# Editing an antibody against a DUF4286 family protein

Our target is a DUF4286 family protein from a Saprospiraceae bacterium: MISYNVSVTIDSEIEQEWVEWMKTIHIPDVMATGCFTEYRFYKLMKPEDEEGLTFIMQYKALTMEDYHRYSTDHAPALQQETHKRYKDRFVAFRTIMVEV

Our starting binder is an antibody Fv: VH: QVQLQQSDAELVKPGASVKISCKASGYTSKLGRIHWAKQKPEQGLEWIGYINIKSGNTKYNEKFKGKATLTADKSSSTAYMQLNSLTSEDSAVYFCKRLSSYHWGQGTTLTVSS VL: DIQMTQSPASLSVSVGETVTITCRASENIFDDLAWYQQKQGKSPQLLVYARALLEDGVPSRFSGSGSGTQYSLKINSLQSEDFGSYYCQHSSPNSITFGGGTRLEIK

Structure prediction before any mutation:
Amino acid sequence: MISYNVSVTIDSEIEQEWVEWMKTIHIPDVMATGCFTEYRFYKLMKPEDEEGLTFIMQYKALTMEDYHRYSTDHAPALQQETHKRYKDRFVAFRTIMVEV
Amino acid sequence: QVQLQQSDAELVKPGASVKISCKASGYTSKLGRIHWAKQKPEQGLEWIGYINIKSGNTKYNEKFKGKATLTADKSSSTAYMQLNSLTSEDSAVYFCKRLSSYHWGQGTTLTVSS
Amino acid sequence: DIQMTQSPASLSVSVGETVTITCRASENIFDDLAWYQQKQGKSPQLLVYARALLEDGVPSRFSGSGSGTQYSLKINSLQSEDFGSYYCQHSSPNSITFGGGTRLEIK
Repeated sequence: MISYNVSVTIDSEIEQEWVEWMKTIHIPDVMATGCFTEYRFYKLMKPEDEEGLTFIMQYKALTMEDYHRYSTDHAPALQQETHKRYKDRFVAFRTIMVEV
Repeated sequence: QVQLQQSDAELVKPGASVKISCKASGYTSKLGRIHWAKQKPEQGLEWIGYINIKSGNTKYNEKFKGKATLTADKSSSTAYMQLNSLTSEDSAVYFCKRLSSYHWGQGTTLTVSS
Repeated sequence: DIQMTQSPASLSVSVGETVTITCRASENIFDDLAWYQQKQGKSPQLLVYARALLEDGVPSRFSGSGSGTQYSLKINSLQSEDFGSYYCQHSSPNSITFGGGTRLEIK
């Protein structure tokens, strides 16, 4: 089991709209690729001295090949829609974890 | 109009200090990290560190600890980089940049000359 | 710390040729890679971000690709305005790393 994790820090002023868009559009579109079997969407609790708000997306894939298929075939278009809508309002960082 | 405006070129003597500014204007986003990079003539870019203008939080490339000090003025949306104990190795163009928008300042040329 | 190795360091080519510039990361960077063009005396300008997304206003003859540890910028049918320096950039939560750069010159 693979966990594809996306850490997204957003401008605090867009929180409501961005969370709604994530839940109703972006996450469903990612899941519709068939590369992932489940997801978790978290808001990170963090020290108040940071500007932006950080969220963690965890998408679960059965195999690395499923993640590679997502990365190659789907990720660019999905990332483009995010940047088109929220340019200059977020930064994203990615990691992969393997269930042990 | 969005802009990162840097201070003018500096000509300084070895051993001196200099303070370079980077003013952010026209940005509506509250994401406030300003990164700094060094570029010597005909050489690549080196990351120096960042400062979050809003919180004052900093992170430094280990190579630049003790050389560079990053500060900010929240009310004017201006980041500053002070470079200490200058030598000819510090002669370079210094850029500020904003990560979330990929924008760069115009650069500040520092010449350290005896 | 992640190292970025960019190649070639320089390249002499003619207008109309196709070139490929590569960046190799010391570990998987998960498509967190941007490409910049820099004209002499100017600041870098964004071409490509998130591995493959083209910045608005950048000609379609530029394209980014790659995955894992190896990424490329391709320039199809070079134009005279494409000569200059090119840099890749990787960003992590704690740092930025640049490739060593590629100088693209007219043959």

Binder residues carry H: or L: for the heavy or light chain, and target residues carry no prefix. Numbering is sequential along each chain. All the structures and outcomes here are computed from a model, so they are plausible but have not been measured.

Let's look at the site. At the start, the heavy chain meets target loops bearing D11, E13 and D88, and the strand residue V91. The light chain lies against the strand from F93 to I96 and the helix from P76 to H83.

## Design 1: H:S100T

We begin in CDR-H3, where H:S100 rests against D88 and hydrogen bonds to it. The bottom line on H:S100T is that predicted binding is essentially unaffected.

Threonine keeps the hydroxyl and both contacts, and its extra methyl seems to add little. We stay with the starting design.

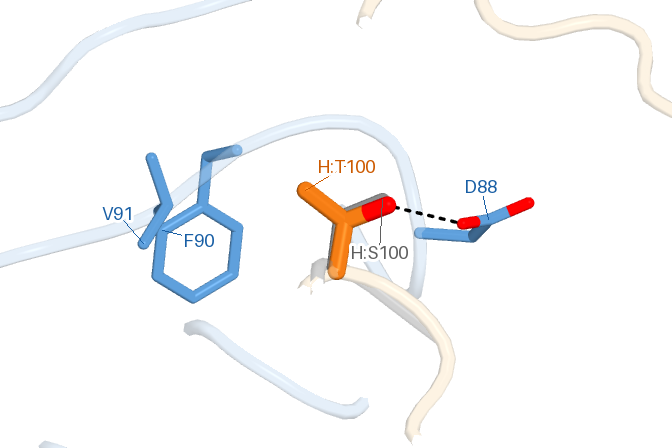
H:S100T beside D88, F90 and V91, with the old side chain gray, the new one orange and target residues blue. Here and below, any dashes link polar atoms that lie close in one sampled model; the text counts only contacts that most of the models share.

## Design 2: H:K54Y and H:S100T

Now the same edit beside D88 comes with tyrosine in place of H:K54, a CDR-H2 residue that only grazes E51. We annotate the pair as affinity-enhancing in the model.

H:Y54 lies against E50, while nearby H:S55 and H:N57 gain hydrogen bonds to E51. H:T100 adds a backbone bond with D88. Since threonine alone is neutral, the tyrosine probably matters, perhaps by settling CDR-H2 against this acidic loop. Both edits carry forward.

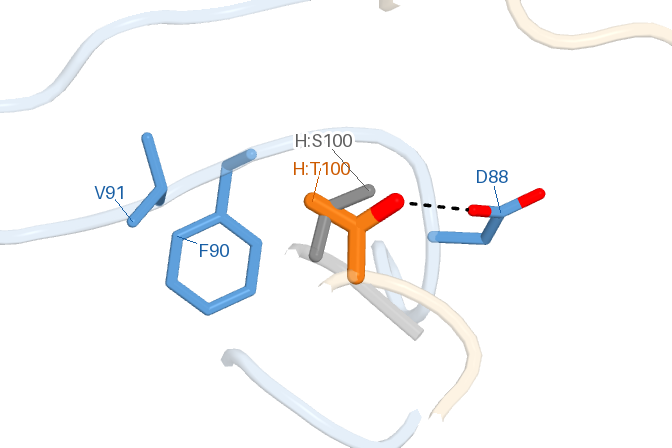
H:S100T with the target's D88, F90 and V91.

## Design 3: H:Y54G and L:D31N

Here glycine replaces the tyrosine on E50, and asparagine replaces L:D31, which brushes Q79 from CDR-L1. With these edits, the complex is predicted to stay about as stable as before.

H:G54 has no steady contact, and H:N52 loses its bond to the E50 backbone. However, L:N31 hydrogen bonds to Q79 and CDR-H1 gains bonds to D11, so gains may offset losses. Design 2 remains the best design so far.

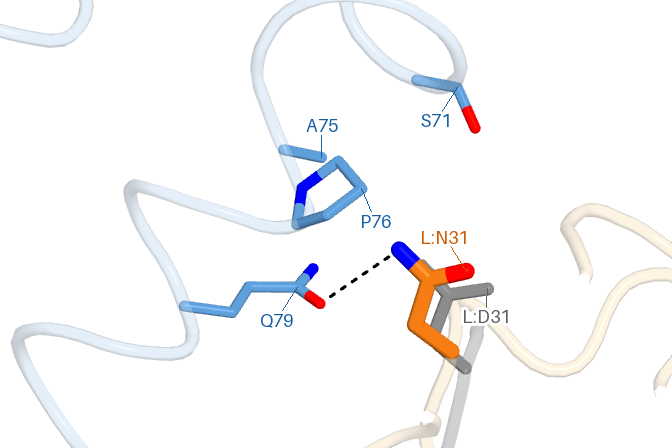
L:D31N near S71, A75, P76 and Q79.

## Design 4: H:Y54G

What if that ring on E50 is removed on its own? The bottom line on H:Y54G is poorer predicted binding.

Glycine hardly reaches E50, and hydrogen bonds from H:N52 to E50, H:S55 to E51 and H:S101 to D88 disappear. In this pose the ring seems to support its neighbours, which suggests that L:D31N compensates for its loss in design 3. We keep design 2.

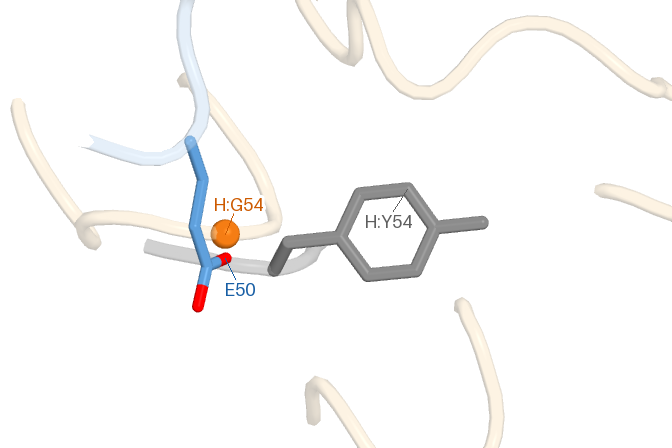
H:Y54G next to the target's E50.

## Design 5: H:S29D, H:I53T, H:Y54G and L:D31N

The edits facing E50 and Q79 return with two companions. H:S29, in CDR-H1, touches D88 and bonds to its backbone, while H:I53, in CDR-H2, has no steady contact. Our annotation for the four is affinity-enhancing, by prediction.

The pose shifts. H:D29 has no steady partner, H:T53 hydrogen bonds to E51, and H:G54 and L:N31 only skim the target. H:K30 lets go of D11 and E13, while in CDR-H3, H:R98 gains a salt bridge with D11 and H:L99 meets T9 and V91. The new seating may explain the gain, but we cannot credit any single edit. This becomes the best design so far.

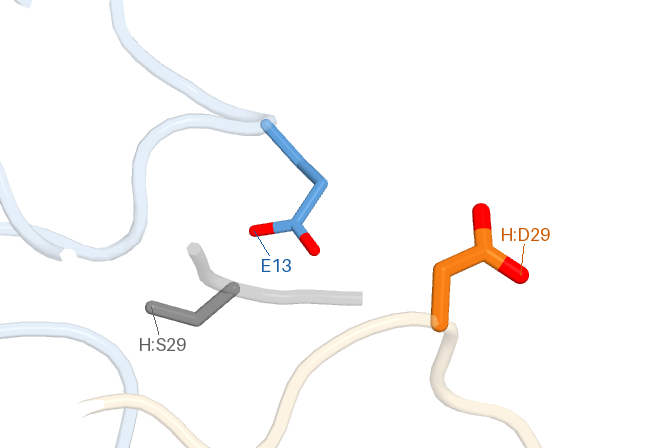
H:S29D near E13, with the old binder laid onto the new pose.

## Design 6: H:G54Y and L:F30Y

Next come two tyrosines. One replaces H:G54, which skims D49 and E51, and the other replaces L:F30 of CDR-L1, which covers R94, T95 and I96. Owing to this pair, the modelled complex weakens greatly.

H:Y54 now meets E48, L:Y30 keeps R94 and I96 but not T95, and H:T100 loses I10. The added hydroxyl may fit the strand poorly, or the shifted CDR-H2 may no longer suit a ring. Neither edit is kept.

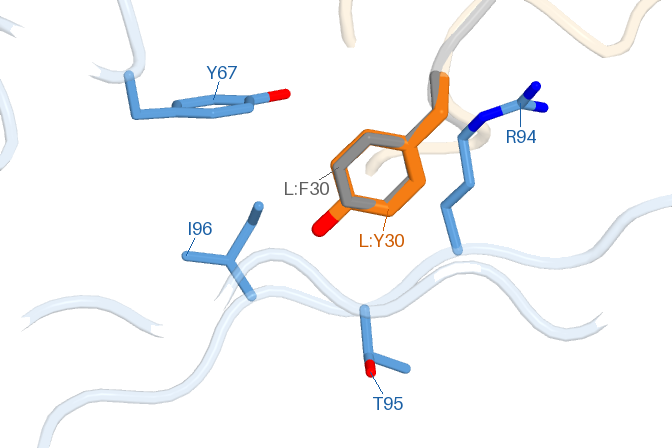
L:F30Y among Y67, R94, T95 and I96.

## Design 7: H:G54Y and H:L99E

The glycine by D49 and E51 again becomes tyrosine, and H:L99, which sits on T9 and V91, becomes glutamate. The bottom line is poorer predicted binding.

H:Y54 spreads over D49, E50 and E51, but H:E99 holds only V91, and H:T100 loses I10 and D11. A charge against hydrophobic valine is plausibly costly, though the tyrosine may share the blame. We stay with design 5.

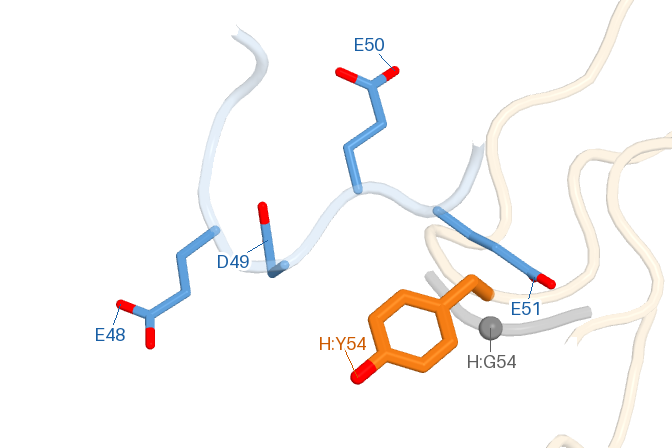
H:G54Y alongside E48, D49, E50 and E51.

## Design 8: L:D32E

Back in CDR-L1, L:D32 makes only glancing contact with A92. Glutamate keeps its charge and adds one methylene. We annotate this edit as affinity-enhancing in the model.

L:E32 forms a salt bridge with R94 and a hydrogen bond to H83. The extra length probably lets one carboxylate reach both strand and helix. Elsewhere, H:Y102 gains a bond to H83, and L:L53 trades H83 for K84. This is now the best design so far.

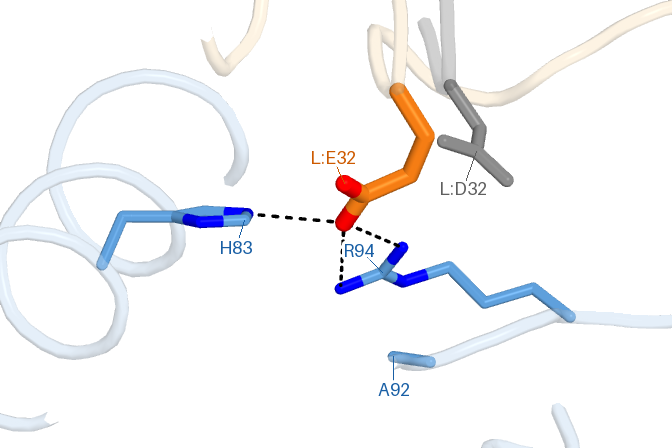
L:D32E with H83, A92 and R94.

## Design 9: L:F30R

Now L:F30, lying on R94 and I96, becomes arginine. Owing to this one edit, the predicted complex weakens sharply.

L:R30 still touches both residues and even hydrogen bonds to Y67. But a flexible cation beside R94 is probably a poor substitute for a flat, nonpolar ring, whatever bond it adds. We keep phenylalanine.

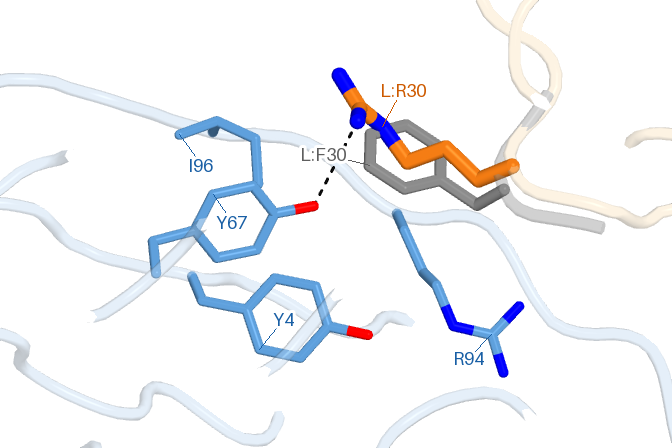
L:F30R among Y4, Y67, R94 and I96.

## Design 10: H:L99I

H:L99 rests on V91, and isoleucine moves its branch point closer to the backbone. The bottom line on H:L99I is that computed binding hardly changes.

The V91 contact persists, and H:R98 gains a bond to the D88 backbone. Either hydrophobic shape appears to serve, and leucine stays.

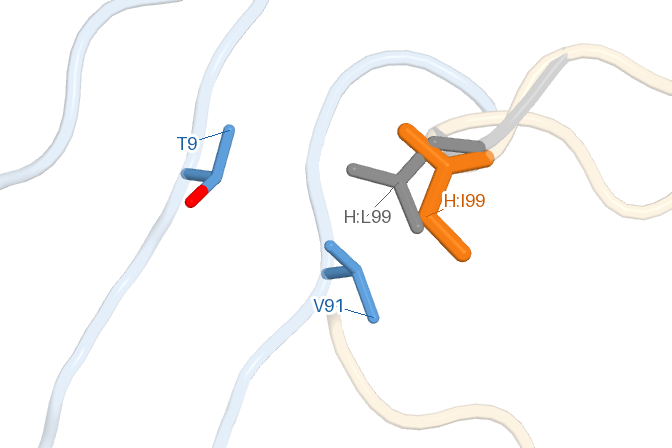
H:L99I beside T9 and V91.

## Design 11: H:G54A, L:N31Y, L:E32D and L:R51E

Two of these residues touch lightly: H:G54 at D49 and E51, and L:R51, in CDR-L2, at P76 and Q80. L:N31 bonds to Q79, and L:E32 links H83 and R94. Our predicted annotation for the set is affinity-reducing.

H:A54 bonds to E51 through its backbone, but H:N52 and H:S55 lose contacts with that loop. L:Y31 reaches P76 and the S71 backbone, and L:E51 finds no steady partner. L:D32 keeps the salt bridge without the H83 bond. That fits the idea that length matters there, although any of the four may contribute. None is kept.

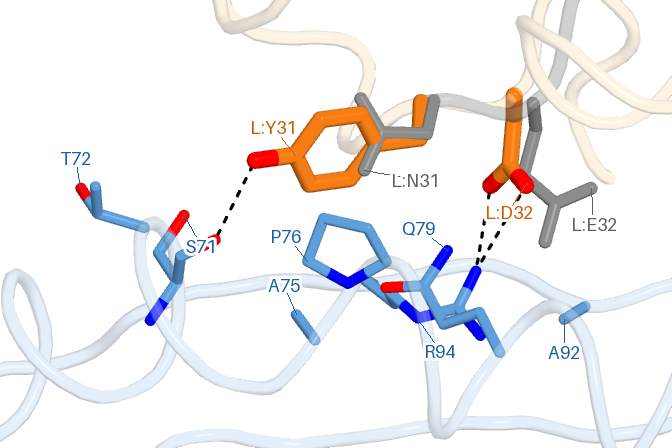
L:N31Y and L:E32D near S71, P76, Q79 and R94.

## Design 12: H:G32K and L:L53E

This pair introduces two charges. H:G32, in CDR-H1, grazes E51, and L:L53, in CDR-L2, leans on Q80 and K84. Owing to these edits, the complex is expected to weaken.

H:K32 touches E51 and forms a salt bridge with E13, and L:E53 hydrogen bonds to Q80. Yet the K84 contact goes, as do the H:K30 contact and the H:N52 bond with E51. The new polar pairs may not repay those losses, and design 8 stands.

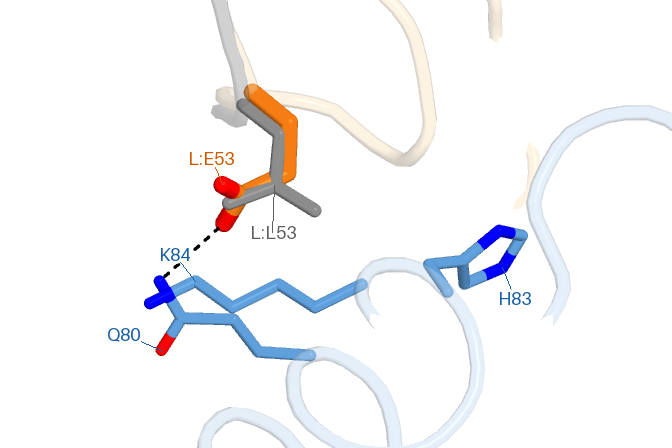
L:L53E with Q80, H83 and K84.

## Design 13: H:G32P, H:N52D, H:Y102I and L:L53W

The glycine near E51 and the leucine on Q80 and K84 change again. So do H:N52, which touches E50 and E51 and bonds to the latter's backbone, and H:Y102 of CDR-H3, which engages H83, K87 and D88. The bottom line is far poorer predicted binding.

H:P32 and L:W53 keep their predecessors' contacts, and H:I102 loses the H83 bond. H:D52 scarcely reaches E51, and H:S55 loses its backbone bond with D49. Repulsion between aspartate and the acidic loop is a reasonable suspect, though it is not tested alone. We keep none of these.

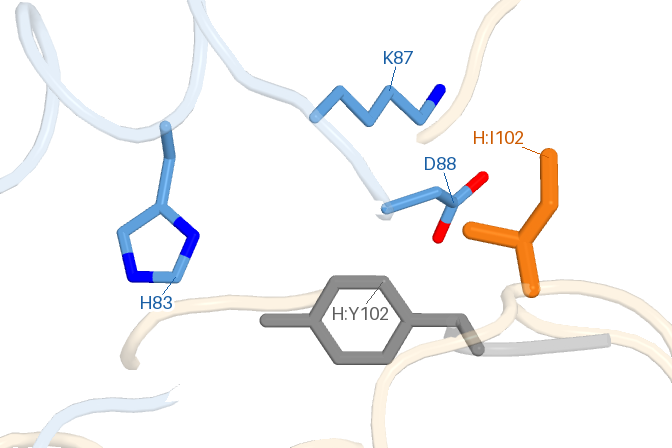
H:Y102I beside H83, K87 and D88.

## Design 14: H:H103R and L:F30A

Here arginine replaces H:H103, a CDR-H3 histidine bonded to D88, and alanine replaces the ring on R94 and I96. We annotate the pair as affinity-reducing in the model.

Despite its positive charge, H:R103 only brushes D88, and L:A30 no longer reaches I96. Either the lost bond or the lost hydrophobic cover could account for the drop. Design 8 is still the best design so far.

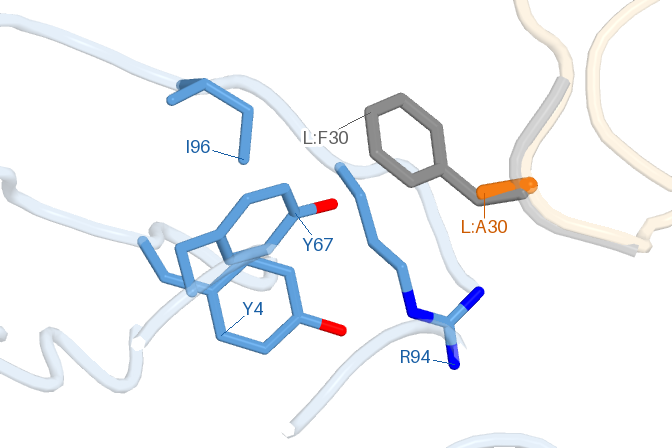
L:F30A among Y4, Y67, R94 and I96.

## Design 15: H:Y102F

H:Y102 hydrogen bonds to H83, lies against K87 and bonds to D88 through its backbone. Phenylalanine removes just the hydroxyl. With this edit, the modelled complex holds about as well as before.

The H83 bond goes and the other contacts remain. That bond therefore seems dispensable, and its loss alone is unlikely to explain design 13. Tyrosine stays.

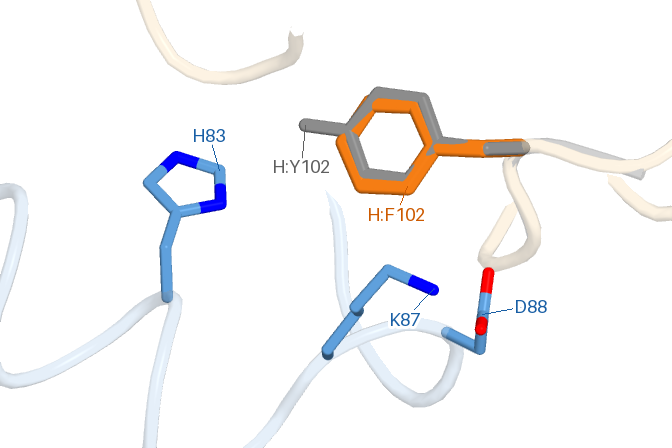
H:Y102F with H83, K87 and D88.

## Design 16: H:R33Y

H:R33, in CDR-H1, has only slight contact with E50. The bottom line on making it tyrosine is about the same predicted binding.

H:Y33 hydrogen bonds to E50 and the H:L31 backbone bonds to E51, while H:T100 loses its packing against D11. These changes may cancel, and the edit is not carried forward.

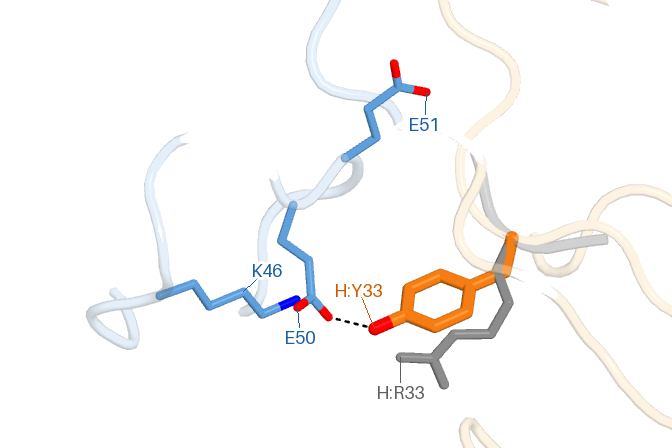
H:R33Y near K46, E50 and E51.

## What this target wants from a binder

The best overall is design 8, which is predicted to bind far better than the start, with a confidently modelled interface. Its net edits are H:S29D, H:I53T, H:K54G, H:S100T, L:D31N and L:D32E.

Here is its sequence: VH: QVQLQQSDAELVKPGASVKISCKASGYTDKLGRIHWAKQKPEQGLEWIGYINTGSGNTKYNEKFKGKATLTADKSSSTAYMQLNSLTSEDSAVYFCKRLTSYHWGQGTTLTVSS VL: DIQMTQSPASLSVSVGETVTITCRASENIFNELAWYQQKQGKSPQLLVYARALLEDGVPSRFSGSGSGTQYSLKINSLQSEDFGSYYCQHSSPNSITFGGGTRLEIK

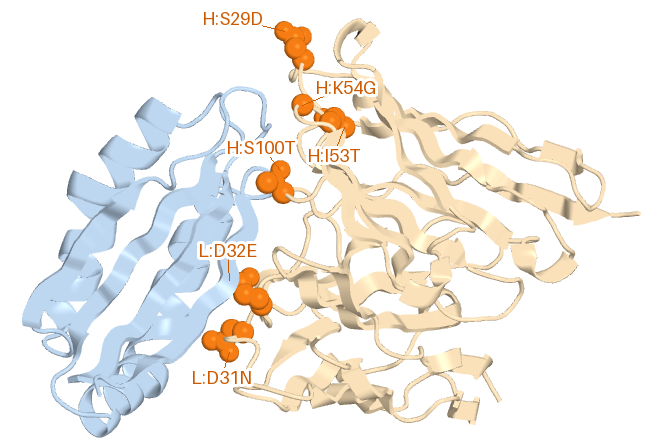
The whole final complex, with the target pale blue, the binder pale orange and side chains that differ from the start as orange spheres.

So what do the predictions favor? The clearest lessons are in CDR-L1: a nonpolar ring at L:F30 over R94 and I96, and an acid at L:E32 long enough to reach both R94 and H83. Around them, L:N31 bonds to Q79, L:L53 leans on the helix, and L:E55 pairs with K87.

In CDR-H3, the favored design pairs H:R98 with D11 and offers hydrogen bonds from H:T100 through H:H103 to D11, D88 and R89. Leucine or isoleucine suits H:99, and tyrosine or phenylalanine suits H:102. In CDR-H2, the neutral, polar H:N52 and H:S55 hold the acidic loop from D49 to E51. The preference at H:54 seems to depend on pose: tyrosine beats glycine before the shift, but afterwards every design with a larger residue there fares worse, always alongside other edits.

The predictions argue most directly against arginine at L:30. More tentatively, because these edits come in groups, they disfavor acids at H:52, H:99 and L:53, and tyrosine or alanine at L:30. They also warn us that a new hydrogen bond or salt bridge need not make up for the packing it displaces.